# Shaping a minibinder against a Geobacteraceae thioesterase

The target, a 4-hydroxybenzoyl-CoA thioesterase family protein from Geobacteraceae, has this sequence: MEQFRYYLRVRYYECDAQKVVYNANYANYAGLATTEFLRTLAGWDLLQGDLDFMLVSQNVQWRSPARFDEVLEISVAVKEVGNSSLTIVTDFRSAGKDAVIASAETVRVLVDAKTLQKVEIPPELRRAFEKGAPGVVMDHAGYLQLDDFVFS

The starting binder, a 69-residue miniprotein, has this one: MKTEKEYKELFLYLRRQAAKNGVRFTSQKAMLDFYERHKKNLSYLKEILSEENIKQLSEVYDYFVILKQ

Here is the predicted structure of the unmutated complex.
Amino acid sequence: MEQFRYYLRVRYYECDAQKVVYNANYANYAGLATTEFLRTLAGWDLLQGDLDFMLVSQNVQWRSPARFDEVLEISVAVKEVGNSSLTIVTDFRSAGKDAVIASAETVRVLVDAKTLQKVEIPPELRRAFEKGAPGVVMDHAGYLQLDDFVFS
Amino acid sequence: MKTEKEYKELFLYLRRQAAKNGVRFTSQKAMLDFYERHKKNLSYLKEILSEENIKQLSEVYDYFVILKQ
């Protein structure tokens, strides 16, 4: 099964004077992709209400630059589901190319949204993370062509 | 009751409706699995499909997953 994929177009404001994406924006892109991934999972309403994730660490590796107006393909995979923690890997590619140009590993901890105290991941959410969202694509760049869908 | 061909056409129509709201499915299985995960809480489905389209998707799901097996 294919991993969840997110497409975005690099905007002018995300780049330096050489039209290269500021490295810090890869963390923002990982956040955007992860949020859309979580929205596609069963249990999303729990994460909008009683439960929330707190980011506790993030490691970003940069291999090649991305440029203004480029479309990025961002895959999202769950690496590990701990008792209260969730580790997600986001791999960045220029859309249509195989090379990973950047990667982020992000660890989040589930907390009670009001008290911010750590809680164990409920079985429903654990099952959702373990299944992921294979074959689901969120295309905020308009990269994929609609003519893959013939309407008669 | 619709034929298998009519259900396949309805499925393709529903894929296009979701795609208009930015969510694409790489296969019939991906979309039906997605529906199965969300059918007990329709909050997200309502963001990407109309209530009419959700009813149609449940009919497609029943045919391909429950009844045809």

The target surface in question includes a strand at V136–D139, the loops on either side of it, the tail running out to F151, and a helix bearing R39 and T40. All structures and binding effects here are computed predictions, not laboratory measurements.

Every mutation is made in the binder, and each design is built on and compared with the current lead, the best design so far. That is initially the starting binder, which the model cannot place reliably on the target.

## The middle helices

The first design is N41L + E47D, changing the loop after the binder's second helix and a position in its third. Neither original residue has a known partner. The pair is predicted to weaken binding and is dropped. The placement remains uncertain, so contacts offer no explanation.

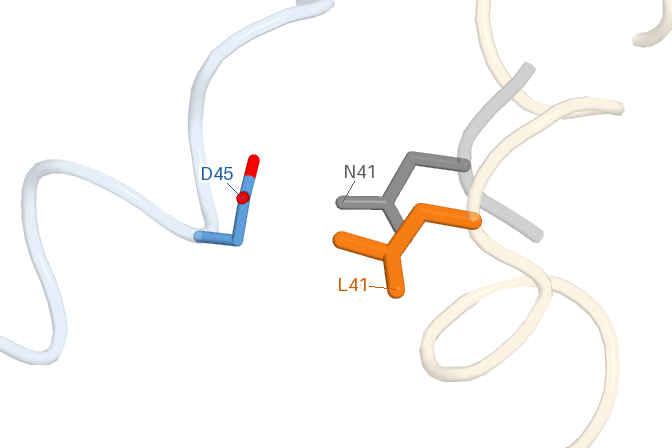
N41L near target D45, with the old side chain in gray, the new one in orange and target residues in blue, as in all close-ups. The close-ups each come from a single predicted structure, whose polar contacts are dashed; the text goes by what most predictions agree on, which may be fewer bonds.

H38Y replaces a second-helix histidine whose contacts are likewise unknown. Compared with the current lead, it produces looser predicted binding. The larger ring brings no dependable pose, and histidine stays.

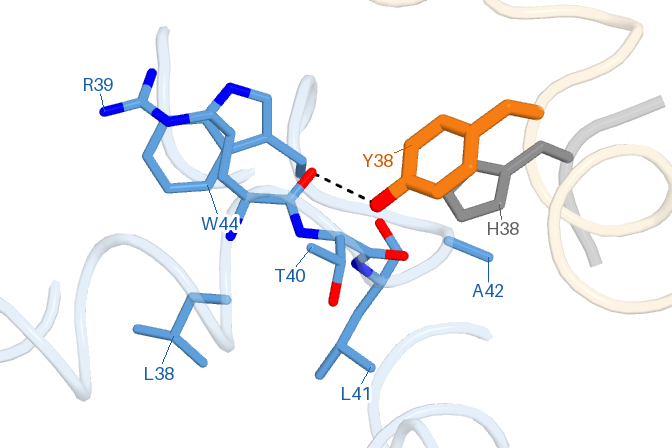
H38Y beside target residues L38 through A42 and W44.

## The binder's strand and its flanks

R24I + F25H changes neighboring residues in the binder's short strand, neither yet placed against the target. This form is predicted to perform on a par with the current lead, which is retained. It does reveal an arrangement: I24 hydrogen-bonds backbone to backbone with target V137 and lies against target D139, L144, L146 and F149, while H25 only grazes target G135 and V136. A gain at one position could be masking a loss at the other.

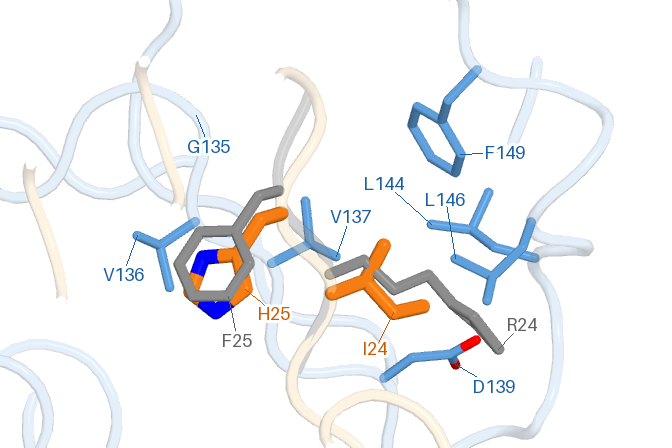
R24I + F25H with target G135–V137, D139, L144, L146 and F149.

R16L + F25Y removes a charge from the first helix and adds a hydroxyl to the strand's phenylalanine, again at positions without established contacts. Carrying both, the binder is expected to attach less firmly. No trustworthy pose emerges to explain why, and neither is kept.

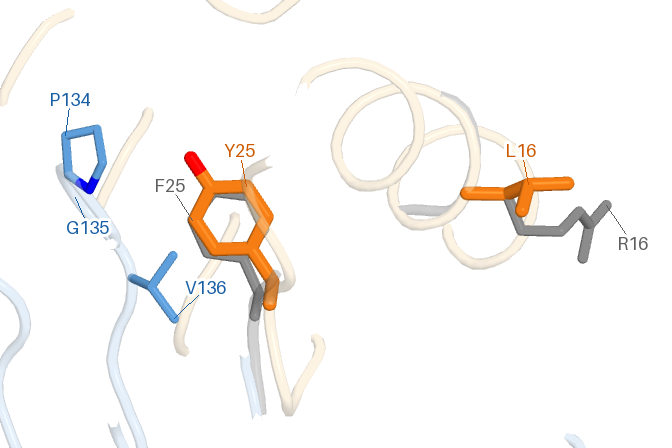
F25Y + R16L with target P134–V136, the old binder laid onto the new pose.

R24E + T26L reverses the charge at position 24 and makes the following loop more hydrophobic. The old residues still have no assigned partners. With this pair, the modelled binder holds the target less firmly, and the current lead stands. The pose is unresolved, leaving the cause open.

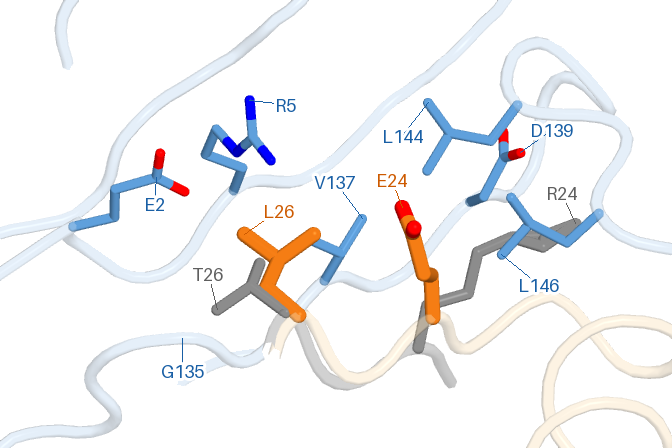
R24E + T26L among target E2, R5, G135, V137, D139, L144 and L146.

G22N + Q28M alters the loop entering the strand and an early position in the second helix, both with unknown contacts. Applied to the current lead, it favors predicted binding, and both mutations carry forward. N22 rests against target D139 and forms a backbone hydrogen bond with it, while M28 finds no consistent partner. The asparagine may help align the binder's strand with the target's, though its effect is not separated from the methionine's.

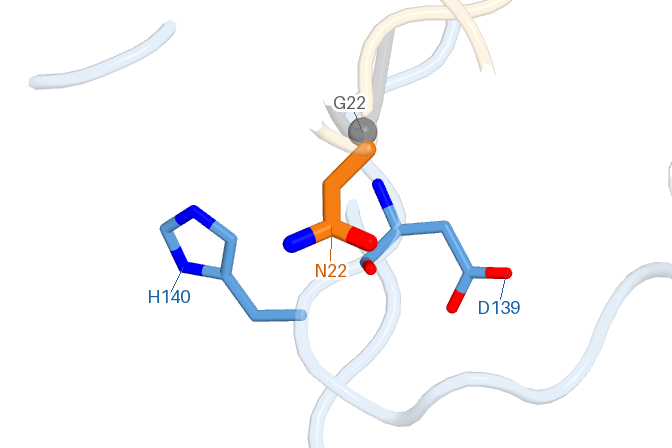
G22N next to target D139 and H140.

In R16K + V23I, the outgoing arginine lies against target L146 and the valine against target M138. The pair improves predicted binding and becomes the current lead. K16 merely brushes target L146 and D147, but I23 reaches both target V136 and M138, and binder T26 gains a hydrogen bond to the target G135 backbone. Isoleucine keeps valine's strand-friendly branching and adds a carbon, which plausibly fills this hydrophobic patch better. The credit still belongs to the pair.

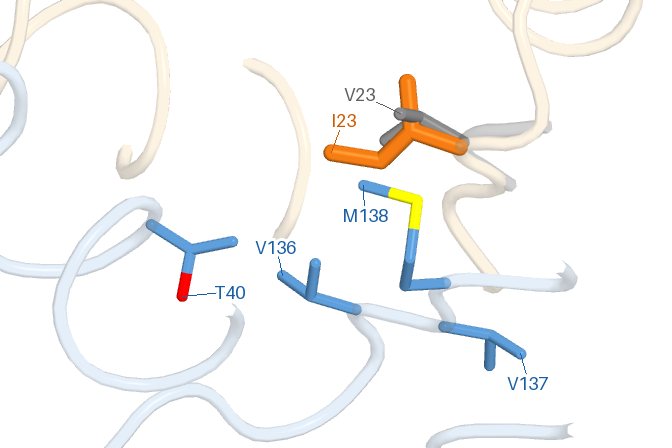
V23I facing target T40 and V136–M138.

K8D + T26I changes a first-helix lysine with no regular partner and a well-connected threonine. T26 hydrogen-bonds to target E2 and the G135 backbone, and touches target F149. Compared with the current lead, the pair produces much looser predicted binding and is discarded. The model can no longer place the binder reliably. Isoleucine lacks threonine's hydroxyl, so lost hydrogen bonding is a reasonable suspect, although the charge reversal at position 8 may contribute.

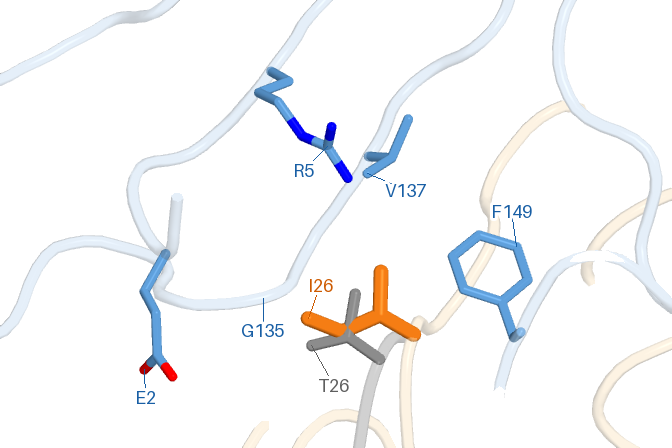
T26I with target E2, R5, G135, V137 and F149.

F25L + E47V replaces the ring resting on target V136 and a glutamate lying against target W44. This form is predicted to perform far worse than the current lead, which stays. The pose again becomes uncertain. Leucine may support the strand less well than a flat ring does, and valine is a poorer helix former than glutamate, so either could be responsible.

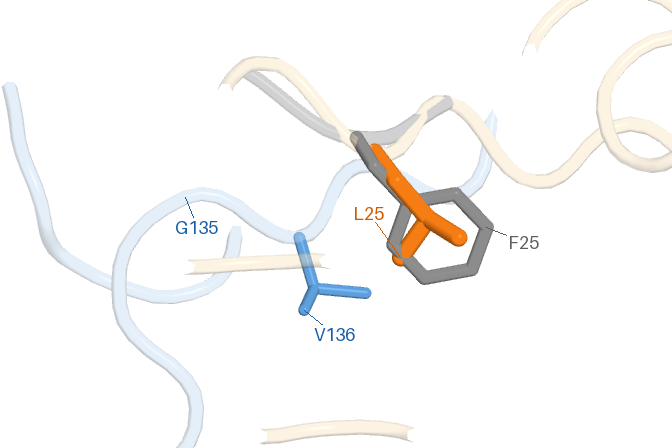
F25L beside target G135 and V136.

## The target's tail and the surrounding helices

R15Y changes a first-helix arginine that leans on target F151. Carrying it, the binder is expected to attach more firmly, and it joins the current lead. Y15 and binder F11 now meet target F149, although binder T26 and R37 each give up a hydrogen bond to the target backbone. This single mutation suggests that an aromatic ring suits the phenylalanine-rich tail better than a flexible, charged side chain.

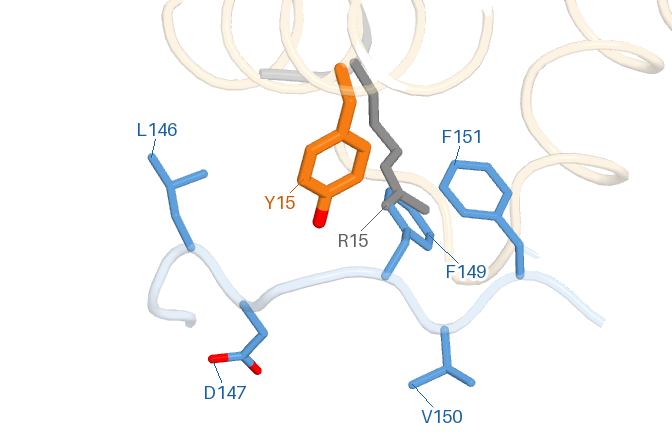
R15Y with target L146, D147 and F149–F151.

Next is R24T + F34Y. R24 pairs with the target V137 backbone, lies along target L144 and L146, and hydrogen-bonds to the backbone of target L144 and Q145. F34, in the second helix, touches target T40. With these mutations, the modelled binder holds the target far less firmly, so both are dropped. T24 keeps only the backbone pairing. Y34 still meets target T40, but binder Y44 moves from target R39 and T40 to W44 and D45. Threonine is probably too short to cover the leucines, though the shift around the helices may also cost something.

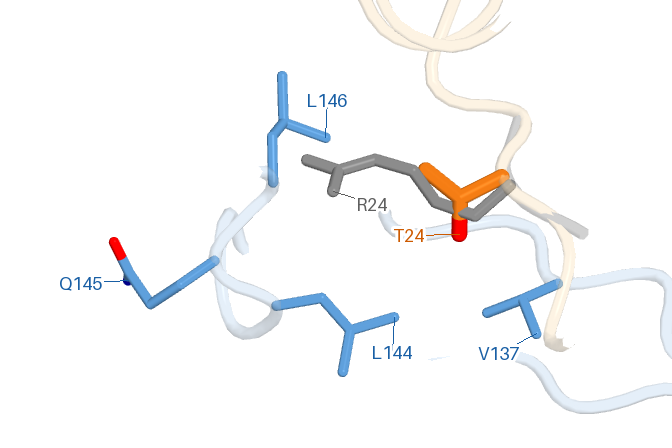
R24T with target V137 and L144–L146.

N41K + E51D replaces a loop asparagine hydrogen-bonded to target D45 and a fourth-helix glutamate with no lasting contact. Applied to the current lead, it disfavors predicted binding and is not kept. K41 forms a salt bridge with target D45, but the whole binder shifts. Among other changes, binder I23 leaves target V136, binder T26 loses close contact with target E2, and binder R37 approaches the like-charged target K131. The new charge pair apparently cannot repay that disturbance.

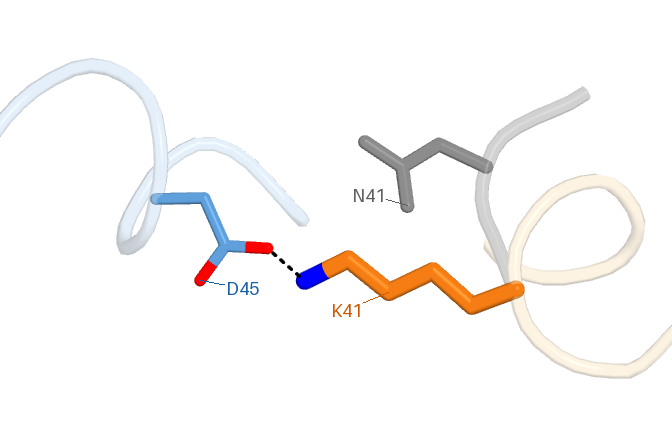
N41K opposite target D45.

K8R exchanges one positive side chain for another where the first helix now touches target F151. It has essentially no predicted effect on binding, and lysine stays. Arginine makes the same contact, suggesting that either long, basic residue serves here.

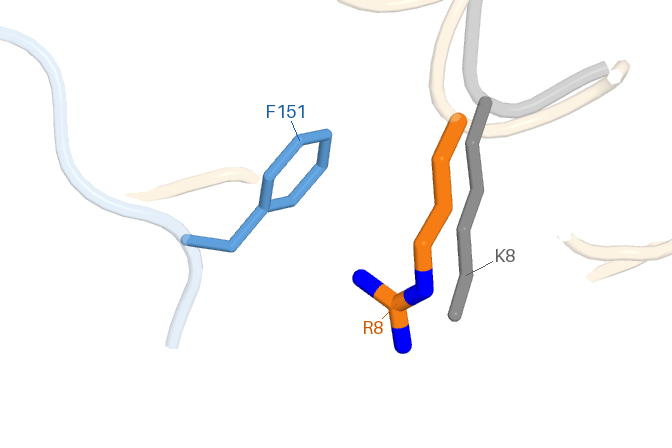
K8R beside target F151.

## Side chains along the paired strands

I23F puts a ring in place of the isoleucine spanning target V136 and M138. Compared with the current lead, it produces much looser predicted binding and is set aside. F23 keeps target M138 but loses V136, and a new salt bridge between binder E47 and target R39 does not compensate. The patch seems to fit a compact, branched side chain better than a bulky ring.

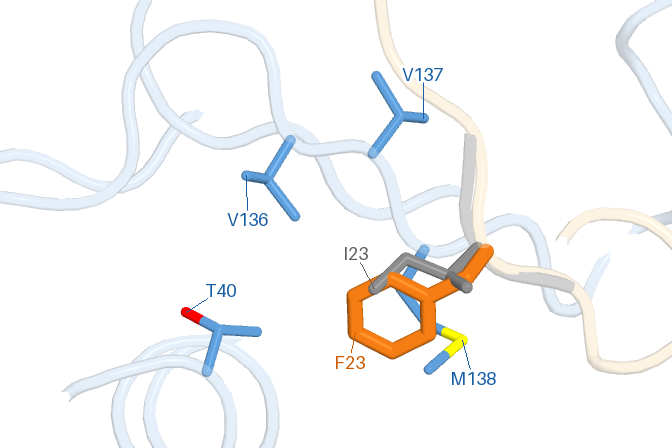
I23F facing target T40 and V136–M138.

R24F replaces the arginine that lies along target L144 and L146 and hydrogen-bonds to the nearby backbone. This form is predicted to perform better than the current lead and takes its place. F24 gives up those side-chain hydrogen bonds but keeps the pairing with target V137, and it nestles against target D139, L144, L146 and F149. Elsewhere, binder Y15 moves from target F149 to F151, and binder R37 regains its bond to the target G132 backbone. Covering this largely hydrophobic surface appears to be worth more than arginine's polar contacts.

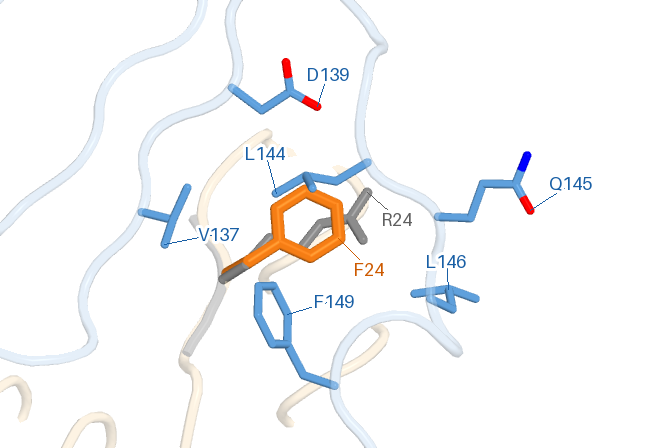
R24F with target V137, D139, L144–L146 and F149.

F24M swaps that ring, with its contacts to target D139, L144, L146 and F149, for a flexible hydrophobic chain. Carrying it, the binder is expected to attach far less firmly, so phenylalanine remains. M24 retains the backbone pairing and target L144 and F149, but loses D139 and L146, while binder R37 lets go of target G132. Hydrophobicity alone seems insufficient, and breadth and rigidity probably matter too.

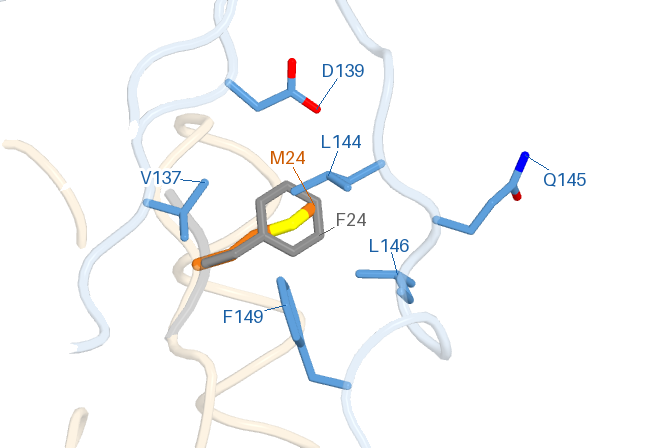
F24M with target V137, D139, L144–L146 and F149.

## The rim of the interface

In T26K + A30T, the outgoing threonine hydrogen-bonds to target E2, pairs with the target G135 backbone and touches target F149. The second-helix alanine sits against target G135. With the pair, the modelled binder holds the target less firmly, and the current lead is unchanged. K26 makes a salt bridge with target E2, and both new residues still meet target G135, but binder positions 24 and 26 lose target F149. That lost packing may outweigh the salt bridge, and threonine may also suit the helix less than alanine.

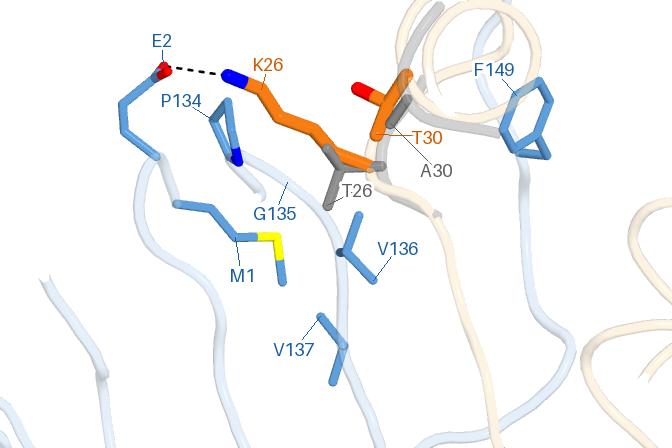
T26K + A30T with target M1, E2, P134–V137 and F149.

Y15I + R37Y changes both of the binder's first two helices. Y15 touches target L146 and F151 and hydrogen-bonds to the L146 backbone, while R37 bonds to the target G132 backbone. Applied to the current lead, the pair disfavors predicted binding and is dropped. Y37 keeps the G132 bond and adds target L41, A42 and A128, and binder D33 forms a salt bridge with target K131. However, I15 retains only target F151, and binder F11 loses that residue. The weaker grip on the tail is the likelier cause, though neither mutation is tested alone.

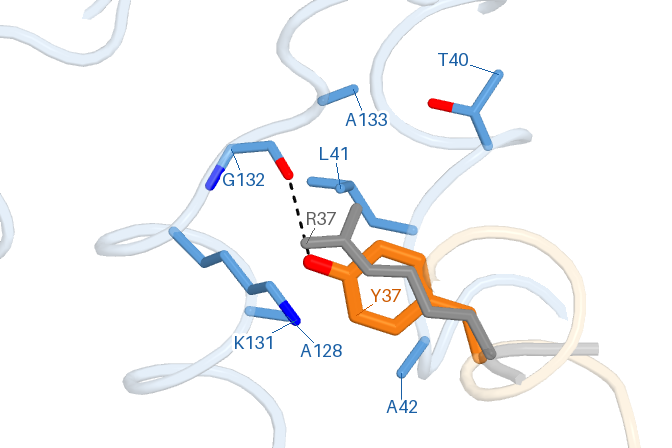
R37Y with target T40–A42, A128 and K131–A133.

## What this target wants

The best design overall carries R15Y + R16K + G22N + V23I + R24F + Q28M. Its predicted binding is far better than the starting binder's, and its interface is modelled with confidence.

Its sequence is: MKTEKEYKELFLYLYKQAAKNNIFFTSMKAMLDFYERHKKNLSYLKEILSEENIKQLSEVYDYFVILKQ

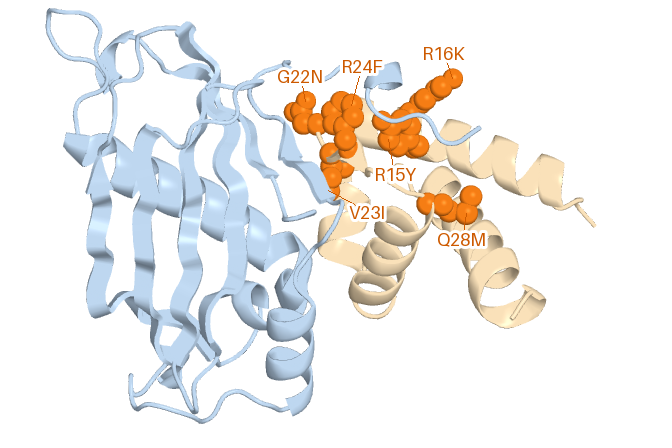
The final complex, with the target in pale blue, the binder in pale orange and the side chains that differ from the start as orange spheres.

The predictions favor a binder that lays a short strand beside the target's, with backbone hydrogen bonds from binder N22, F24 and T26 to target D139, V137 and G135. Position 23 does best with a branched aliphatic residue covering target V136 and M138. Position 24 does best with phenylalanine spread across target L144, L146 and F149. The predictions also favor keeping F25 and the small, polar T26, although replacements there are only tested in pairs.

On the target's tail, they favor tyrosine at binder position 15, whose ring and hydroxyl suit target F151 and the L146 backbone. Binder F11, L12 and K16 complete that contact, and position 8 accepts lysine or arginine. Across the interface, binder F34, H38 and Y44 meet the target helix around T40, while binder R37 reaches target G132.

The predictions argue against a bulky ring at position 23, a short or slender flexible side chain at 24, and new salt bridges that come at the expense of packing along the strand and tail.